The target is a DUF1801 domain-containing protein from Bacilli, and the sequence used here may be a single domain of it. Its binding site consists of a helical stretch and a neighbouring strand.

Target sequence: MENEEVIAFIDNLGADWQVQLAKQLREMVHRTIPSVEERIQYKKPHFLKNGHYAAVISPSKDAIAFMIMNASGD

The binder is a nanobody of 124 residues, with this starting sequence: QVQLQESGGGLVQAGGSLKLSCTASGLSHDLLVMGWFRQIARKKREFVASILNFVNFTNYLDSVKGRFIISRDDAKNTLYLQMNSLKPEDTAVYYCAAKKNTLEIRPNGDYDYWGQGTQVTVSS

Predicted complex (target, then binder):
Amino acid sequence: MENEEVIAFIDNLGADWQVQLAKQLREMVHRTIPSVEERIQYKKPHFLKNGHYAAVISPSKDAIAFMIMNASGD
Amino acid sequence: QVQLQESGGGLVQAGGSLKLSCTASGLSHDLLVMGWFRQIARKKREFVASILNFVNFTNYLDSVKGRFIISRDDAKNTLYLQMNSLKPEDTAVYYCAAKKNTLEIRPNGDYDYWGQGTQVTVSS
């Protein structure tokens, strides 16, 4: 469920607003997709349901990109 | 297209309060980020506050933090800025702004839609 590597990545983002937004996005993913797995891949947080990519948080200098893949509708 | 209309500006004495409103109309239900900016005379427009619609996130200019509160009412498509403990340096034209449909969330960045502005004047 929780992954210390993902938590550490988020806590070390360069701007406080990025840390806060990334935490809120991570919380929303876990709330929306029960039992989602998380890991750092390609230097950014990835979220997987049953081995399939479900979401990605991609921080950059002045933005956070948030991508949701079409996982199960259930 | 989205149309934004500010209201609630006016003249107030230092230490007083005002609440600004911004009503969104048109194709407005997909507004991802909304925010307030201000333009002080002879200065560049500056960010004041922003709020997202799908997670609990707000961001404030340091000089207004603790005095201003951004909120939104999605049912009424209305954005608010409660401004407390107003100071003469808060005198400005305040603009409502919004951004739709983006892969990138830039709370302090460029916005797609802008209102016409409402004047706030704080007398000493």
């Amino acid at each position: 469920m929780e992954n210390e590597e993902v938590i550490a990545f988020i806590d070390n983002l360069g701007a406080d607003w990025q840390v806060q937004l990334a935490k809120q996005l991570r919380e929303m993913v876990h709330r929306t997709i029960p039992s989602v797995e998380e890991r750092i891949q390609y230097k950014k947080p990835h979220f997987l349901k049953n081995g399939h990519y479900a979401a990605v948080i991609s921080p950059s200098k002045d933005a956070i990109a948030f991508m949701i893949m079409n996982a199960s509708g259930d | 297209q989205v149309q934004l209309q500010e209201s609630g500006g006016g003249l107030v004495q230092a230490g007083g309060s005002l609440k600004l409103s911004c009503t969104a109309s048109g194709l407005s239900h997909d507004l991802l980020v909304m925010g307030w900016f201000r333009q002080i005379a002879r200065k560049k427009r500056e960010f004041v506050a922003s709020i997202l619609n799908f997670v609990n996130f707000t961001n404030y200019l340091d000089s207004v933090k603790g005095r201003f509160i951004i909120s939104r009412d999605d049912a009424k498509n209305t954005l608010y800025l409660q401004m407390n403990s107003l100071k003469p340096e808060d005198t400005a034209v305040y603009y409502c702004a919004a951004k739709k449909n983006t892969l990138e969330i830039r709370p302090n960045g460029d916005y797609d839609y802008w209102g016409q502005g409402t004047q706030v004047t704080v007398s000493s």

Residues are numbered sequentially along each chain, without an antibody numbering scheme. On the target, the helical part of the site presents W17, Q20, L21, Q24, L25 and M28, and the strand runs from A63 to M67, just after the loop residue D62. At the start, the binder's CDR2 loop lies mainly against the helical part, while CDR3 follows the strand. All structures and outcomes here are computed rather than measured, so each verdict on binding is a prediction from a modelled interface. Every candidate is made from the best design so far, called the current lead, and compared with it.

Candidate 1 changes L to P at position 103, in CDR3, and ranks better. Leucine makes a backbone hydrogen bond with target F66; proline keeps that bond and also rests against target M67. Its ring restricts the backbone, so it may steady the loop beside the strand while adding a nonpolar contact. This candidate becomes the current lead.

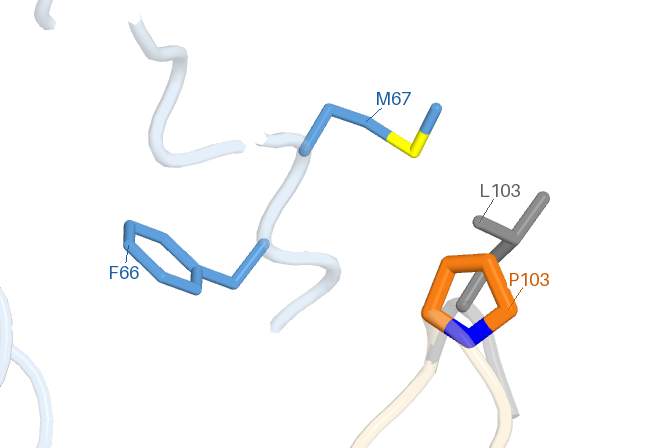
L to P at position 103, with the old side chain in gray, the new one in orange and target F66 and M67 in blue. Only one of the repeated predictions is pictured each time, with dashes for its possible hydrogen bonds; some don't hold up in repeat predictions, and the text doesn't count them.

Candidate 2, N to G at position 108 in CDR3, ranks far worse. The asparagine only grazes target W17, yet with glycine the binder can no longer be placed reliably on the target. So small a contact hardly explains the loss, though glycine's flexibility may unsettle the loop. N108 stays in the binder.

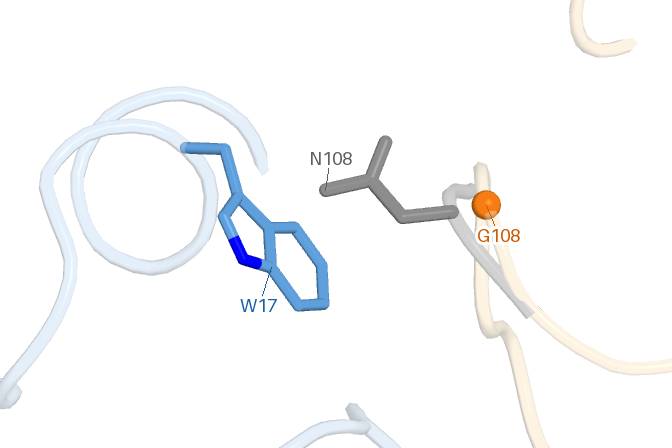
N to G at position 108, beside target W17.

Candidate 3 combines L to M at position 52 and V to Y at position 55, both in CDR2, with N to V at position 108. The set is expected to hurt badly and is dropped. In the current lead, binder L52 touches target L21, and binder V55 sits against target Q24 and M28; the candidate has no dependable bound arrangement. Tyrosine may be too bulky against the helix, but any of the mutations could be responsible.

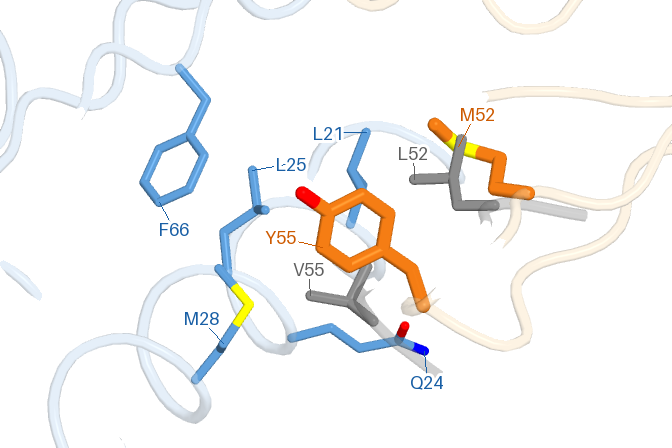
V to Y at position 55 and L to M at position 52, with target L21, Q24, L25, M28 and F66.

Candidate 4 alters CDR3 with E to Q at position 104, I to L at position 105 and N to R at position 108. It ranks about level, so the current lead stands. Glutamine, like glutamate, only skims the target. Leucine keeps isoleucine's contact with target L21 and its backbone hydrogen bond with target I64, and also reaches target L25. Arginine makes no lasting contact, which suggests that the light touch of binder N108 on target W17 is dispensable, although opposing effects could be cancelling.

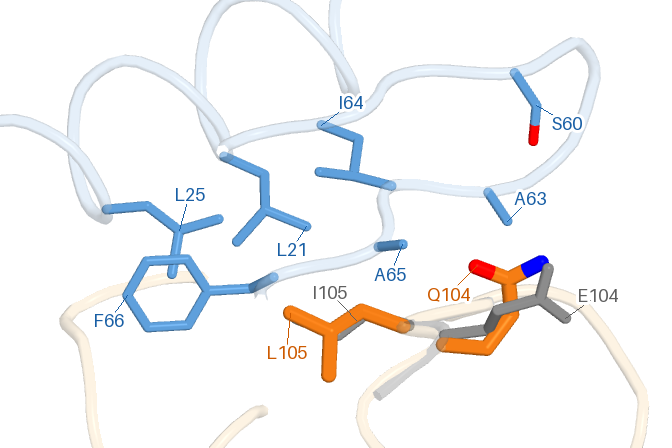
I to L at position 105 and E to Q at position 104, with target L21, L25, S60 and A63 to F66.

Candidate 5 carries N to L at position 53 and V to I at position 55, in CDR2, and E to T at position 104. Together they are expected to help. Isoleucine, a carbon larger than valine, keeps target Q24 and M28 and adds L25. Position 53 has no stable target contact before or after, and threonine merely brushes the strand. Elsewhere, binder F57 gains target Q24, and binder R106 gains target D62. Fuller packing on the helix is a plausible cause, but no mutation is tested alone. All three are carried forward.

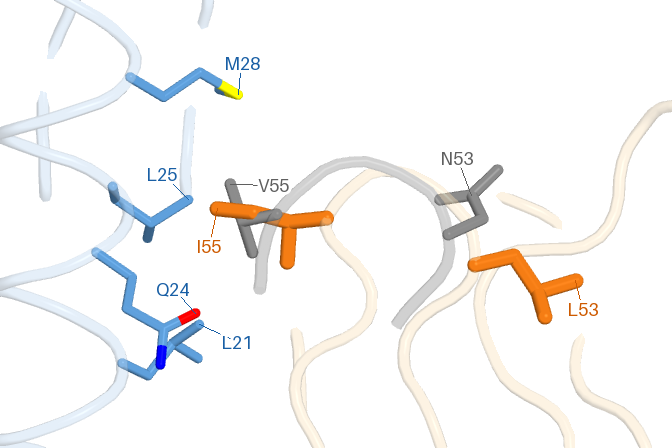
V to I at position 55 and N to L at position 53, with target L21, Q24, L25 and M28.

Candidate 6 pairs V to L at position 33, in CDR1, with L to V at position 52, and it ranks better. The contacts do not explain why: neither residue at position 33 holds on to the target, and shortening residue 52 gives up its contact with target L21. The benefit may lie in how the binder's own loops settle. Both mutations enter the current lead.

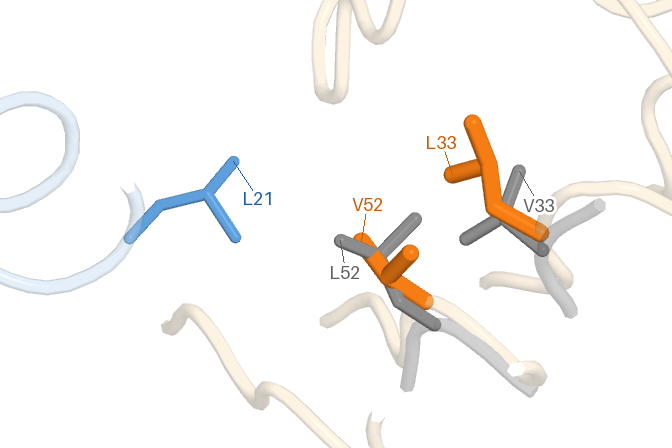
L to V at position 52 and V to L at position 33, with target L21.

Candidate 7, T to I at position 104, leaves the ranking essentially unchanged. Both side chains make only glancing contact with target A63, I64 and A65, so a more hydrophobic residue probably has little surface to bury here. Threonine is retained.

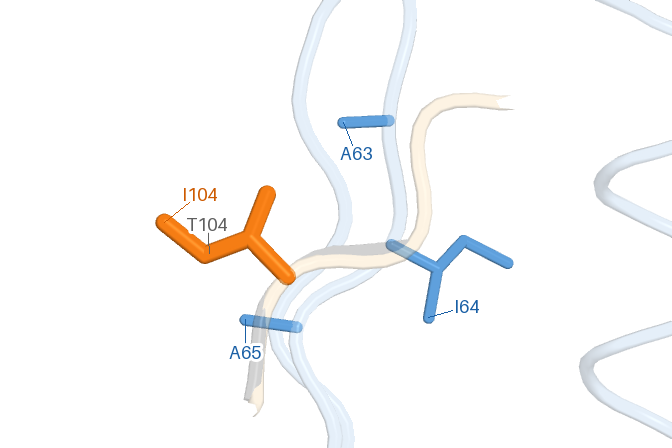
T to I at position 104, alongside target A63, I64 and A65.

In candidate 8, F to Y at position 54 in CDR2 is expected to make little difference. Either ring lies against target L25, M28 and F66. This nonpolar patch appears to use the ring that the two residues share, gaining nothing from the hydroxyl. The current lead keeps phenylalanine.

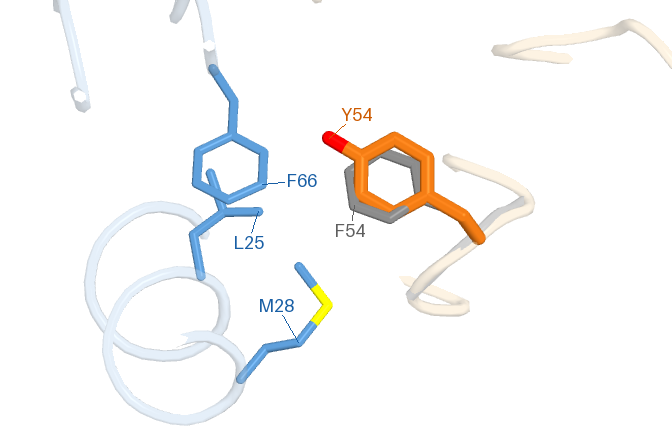
F to Y at position 54, with target L25, M28 and F66.

Candidate 9 changes F to L at position 57, also in CDR2, and ranks far worse. Phenylalanine spans target W17, Q20, L21 and Q24, whereas leucine reaches only Q20 and L21. The loss spreads, as binder F54 parts from target F66 and binder I55 from target L25 and M28. The broad, flat ring seems to seat the whole loop, and it stays.

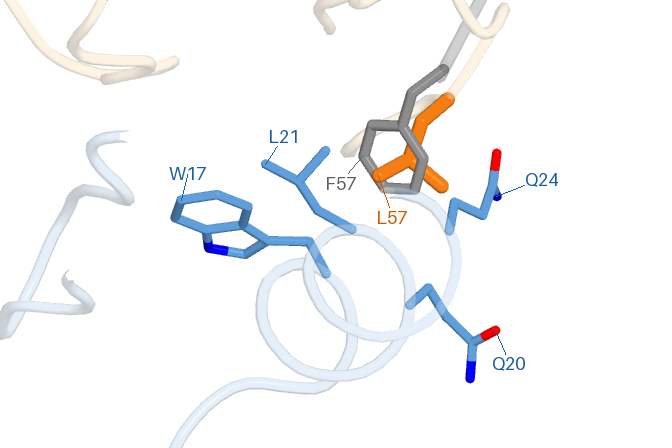
F to L at position 57, with target W17, Q20, L21 and Q24.

Candidate 10 joins N to L at position 59, in CDR2, with I to L at position 105. The pair is expected to hurt and is not kept. The contacts offer no explanation, since residue 59 still meets target W17, and residue 105 still touches target L21 and bonds to the backbone of target I64. Leucine at 105 is tolerated in candidate 4, which casts suspicion on position 59, though the surrounding sequence differs.

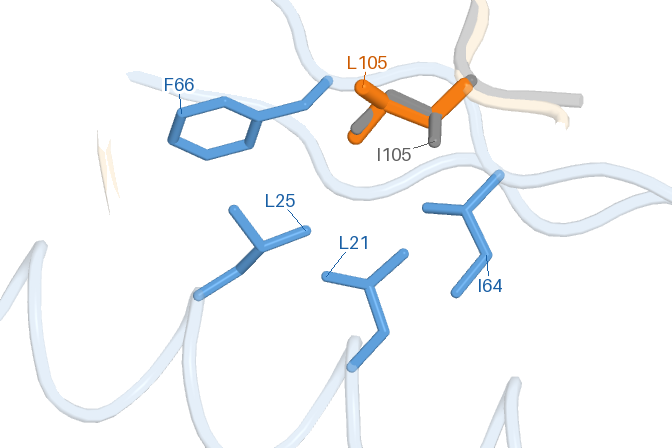
I to L at position 105, with target L21, L25, I64 and F66.

Candidate 11 introduces I to E at position 55, F to Y at position 57 and T to D at position 104. It ranks far worse and is set aside. No convincing complex emerges to replace the one in which binder I55 and F57 cover the helix and T104 brushes the strand. Burying glutamate's charge near target L25 and M28 would be costly, but the other mutations may contribute.

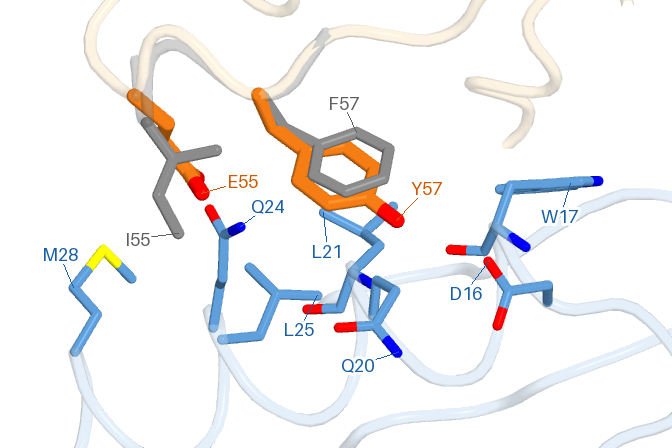
I to E at position 55 and F to Y at position 57, laid onto the current lead's pose near target W17, Q20, L21, Q24, L25 and M28.

With P to V at position 107 in CDR3, candidate 12 ranks worse. Both residues lean on target W17, so the contacts leave the difference unexplained. Proline may fix a useful bend in the loop or fit more snugly against the tryptophan ring. It remains in the current lead.

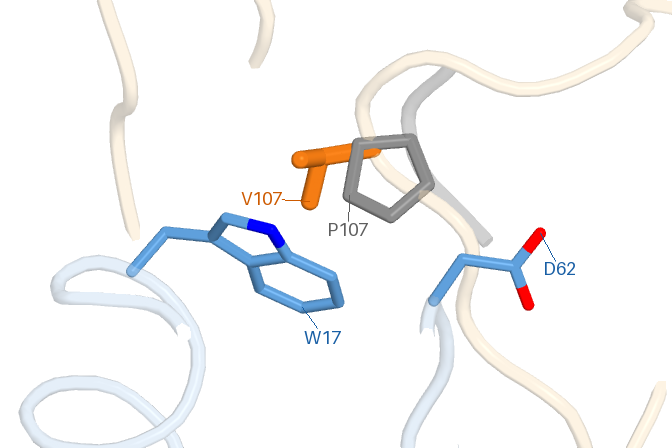
P to V at position 107, with target W17 and D62.

Candidate 13 makes two mutations, F to W at position 57 and I to T at position 105, which are expected to hurt severely. Both original residues touch target L21, and without them the binder's placement becomes uncertain. Tryptophan may crowd the helix, or threonine may be too small and polar for its nonpolar neighbour. The effects cannot be separated, and neither mutation is kept.

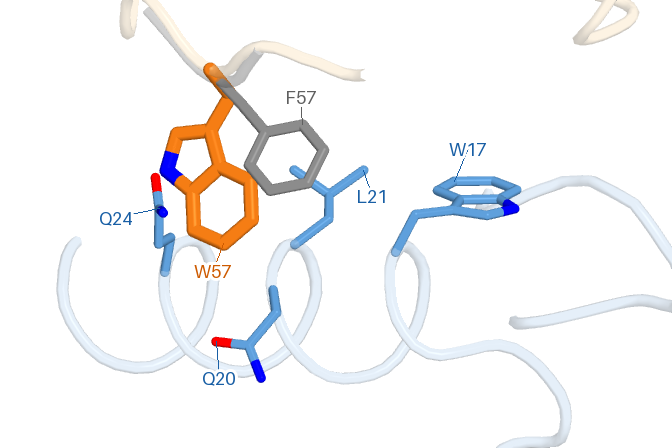
F to W at position 57, laid onto the current lead's pose beside target W17, Q20, L21 and Q24.

Candidate 14 changes P to Y at position 103 and R to H at position 106, both in CDR3, and ranks far worse. Tyrosine preserves the backbone bond with target F66 and the contact with M67. Histidine still lies against target D62 and A63, but lacks the salt bridge that arginine makes with D62 in the current lead. The lost charge pair, the loss of proline's rigidity or both could matter. The candidate is discarded.

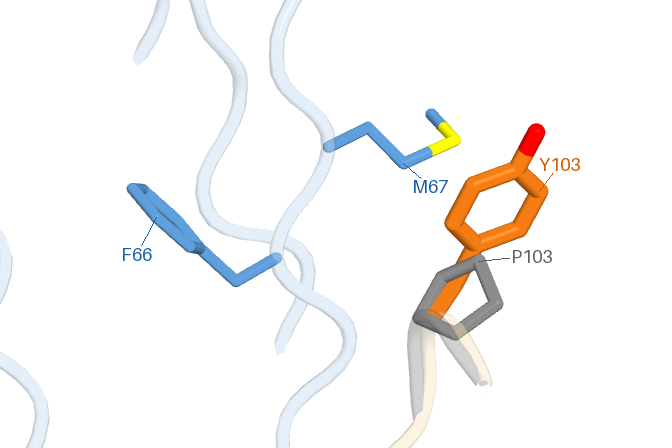
P to Y at position 103, with target F66 and M67.

Candidate 15 has F to G at position 57 and I to V at position 105. It ranks far worse, yields no trustworthy bound structure and is dropped. Glycine removes the ring that covers the helix, and valine shortens another side chain touching target L21. Candidate 9 suggests that losing the ring could be enough, so valine's own effect remains unknown.

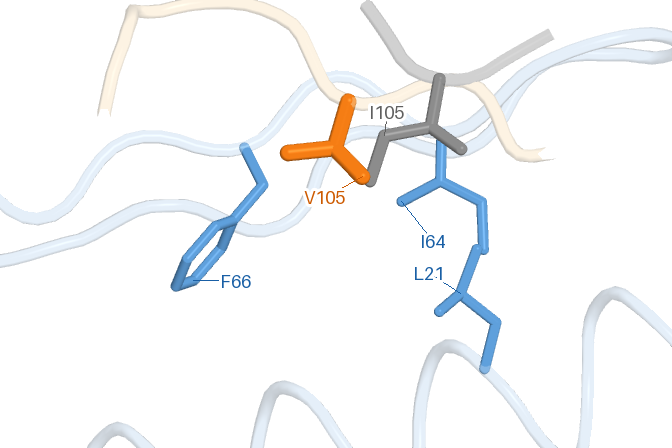
I to V at position 105, with target L21, I64 and F66.

In candidate 16, I to D at position 55 is expected to hurt greatly. Isoleucine nestles against target Q24, L25 and M28, while the aspartate variant finds no reliable placement. A carboxylate would have to shed water against a largely nonpolar surface, a likely penalty that also fits the glutamate in candidate 11. Isoleucine stays.

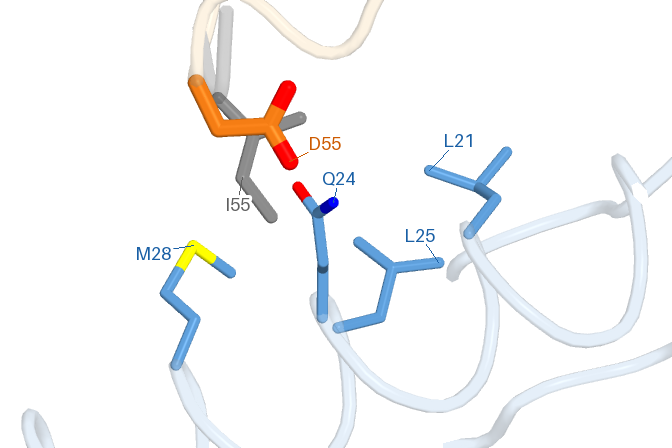
I to D at position 55, laid onto the current lead's pose near target L21, Q24, L25 and M28.

Candidate 17, R to L at position 106, ranks far worse. Leucine still touches target D62 and A63 but cannot form the salt bridge. This mutation stands alone, and histidine loses the same bridge in candidate 14, so pairing with the target's negative charge is probably arginine's main contribution. The current lead keeps it.

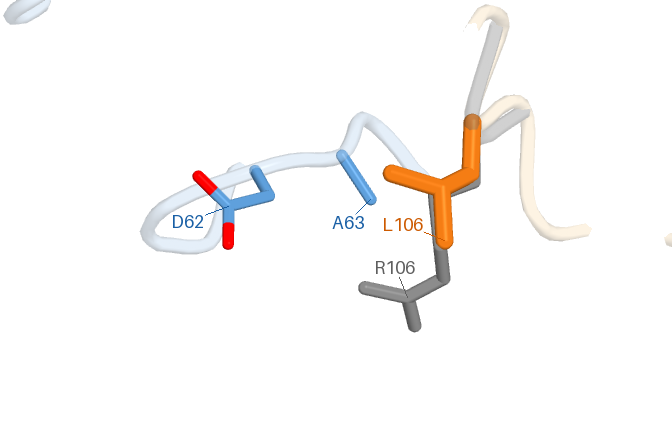
R to L at position 106, beside target D62 and A63.

Candidate 18 changes L to M at position 33 and ranks about the same. Neither side chain makes lasting contact with the target, consistent with a mild exchange of nonpolar residues outside the interface. Leucine is retained.

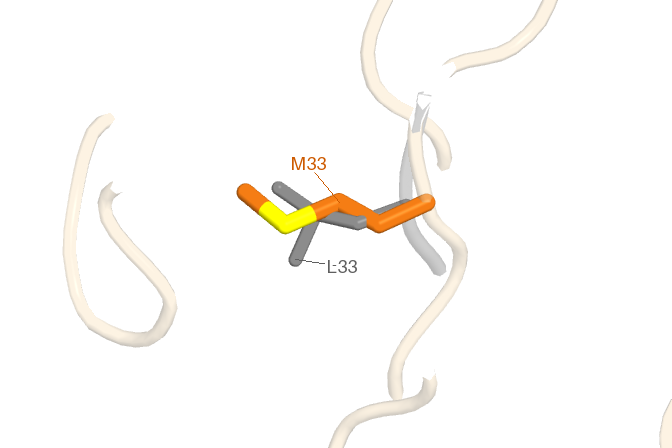
L to M at position 33, with no target residue near enough to be drawn.

The best design overall is candidate 6, which ranks far better than the start and has a confidently predicted interface. It carries V to L at position 33, L to V at 52, N to L at 53, V to I at 55, L to P at 103 and E to T at 104.

Final sequence: QVQLQESGGGLVQAGGSLKLSCTASGLSHDLLLMGWFRQIARKKREFVASIVLFINFTNYLDSVKGRFIISRDDAKNTLYLQMNSLKPEDTAVYYCAAKKNTPTIRPNGDYDYWGQGTQVTVSS

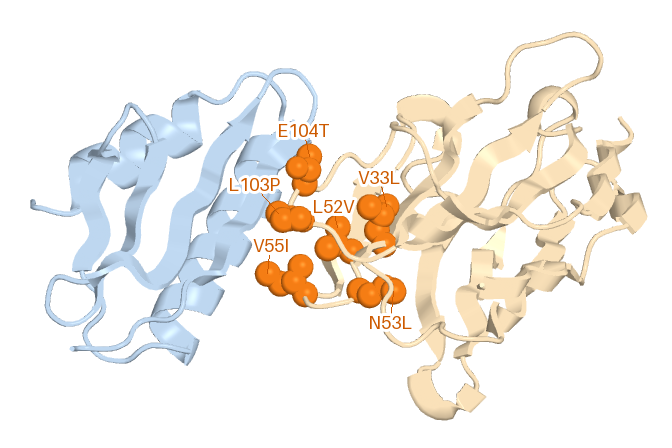
The whole final complex, with the target in pale blue, the binder in pale orange and side chains that differ from the start as orange spheres.

Against this target, the predictions favor a binder that covers the helix with nonpolar CDR2 side chains. That means an aromatic ring, F or Y, at position 54 against target L25, M28 and F66; a nonpolar residue such as isoleucine at 55 against target Q24, L25 and M28; and phenylalanine at 57 across target W17, Q20, L21 and Q24. Target W17 is also met by binder P107 and N59, with firmer evidence for keeping the proline.

Along the strand, the predictions favor backbone hydrogen bonds from binder positions 103 and 105 to target F66 and I64, with proline at 103 and isoleucine, or possibly leucine, at 105. Arginine at 106 supplies the positive charge for target D62. Binder positions 33 and 104 allow some variation. The changes to avoid are a negative charge at 55, loss of the ring at 57, loss of the salt bridge at 106, valine in place of proline at 107 and glycine at 108. Larger rings at 55 and 57 are also suspect, although they appear only in combination with other mutations.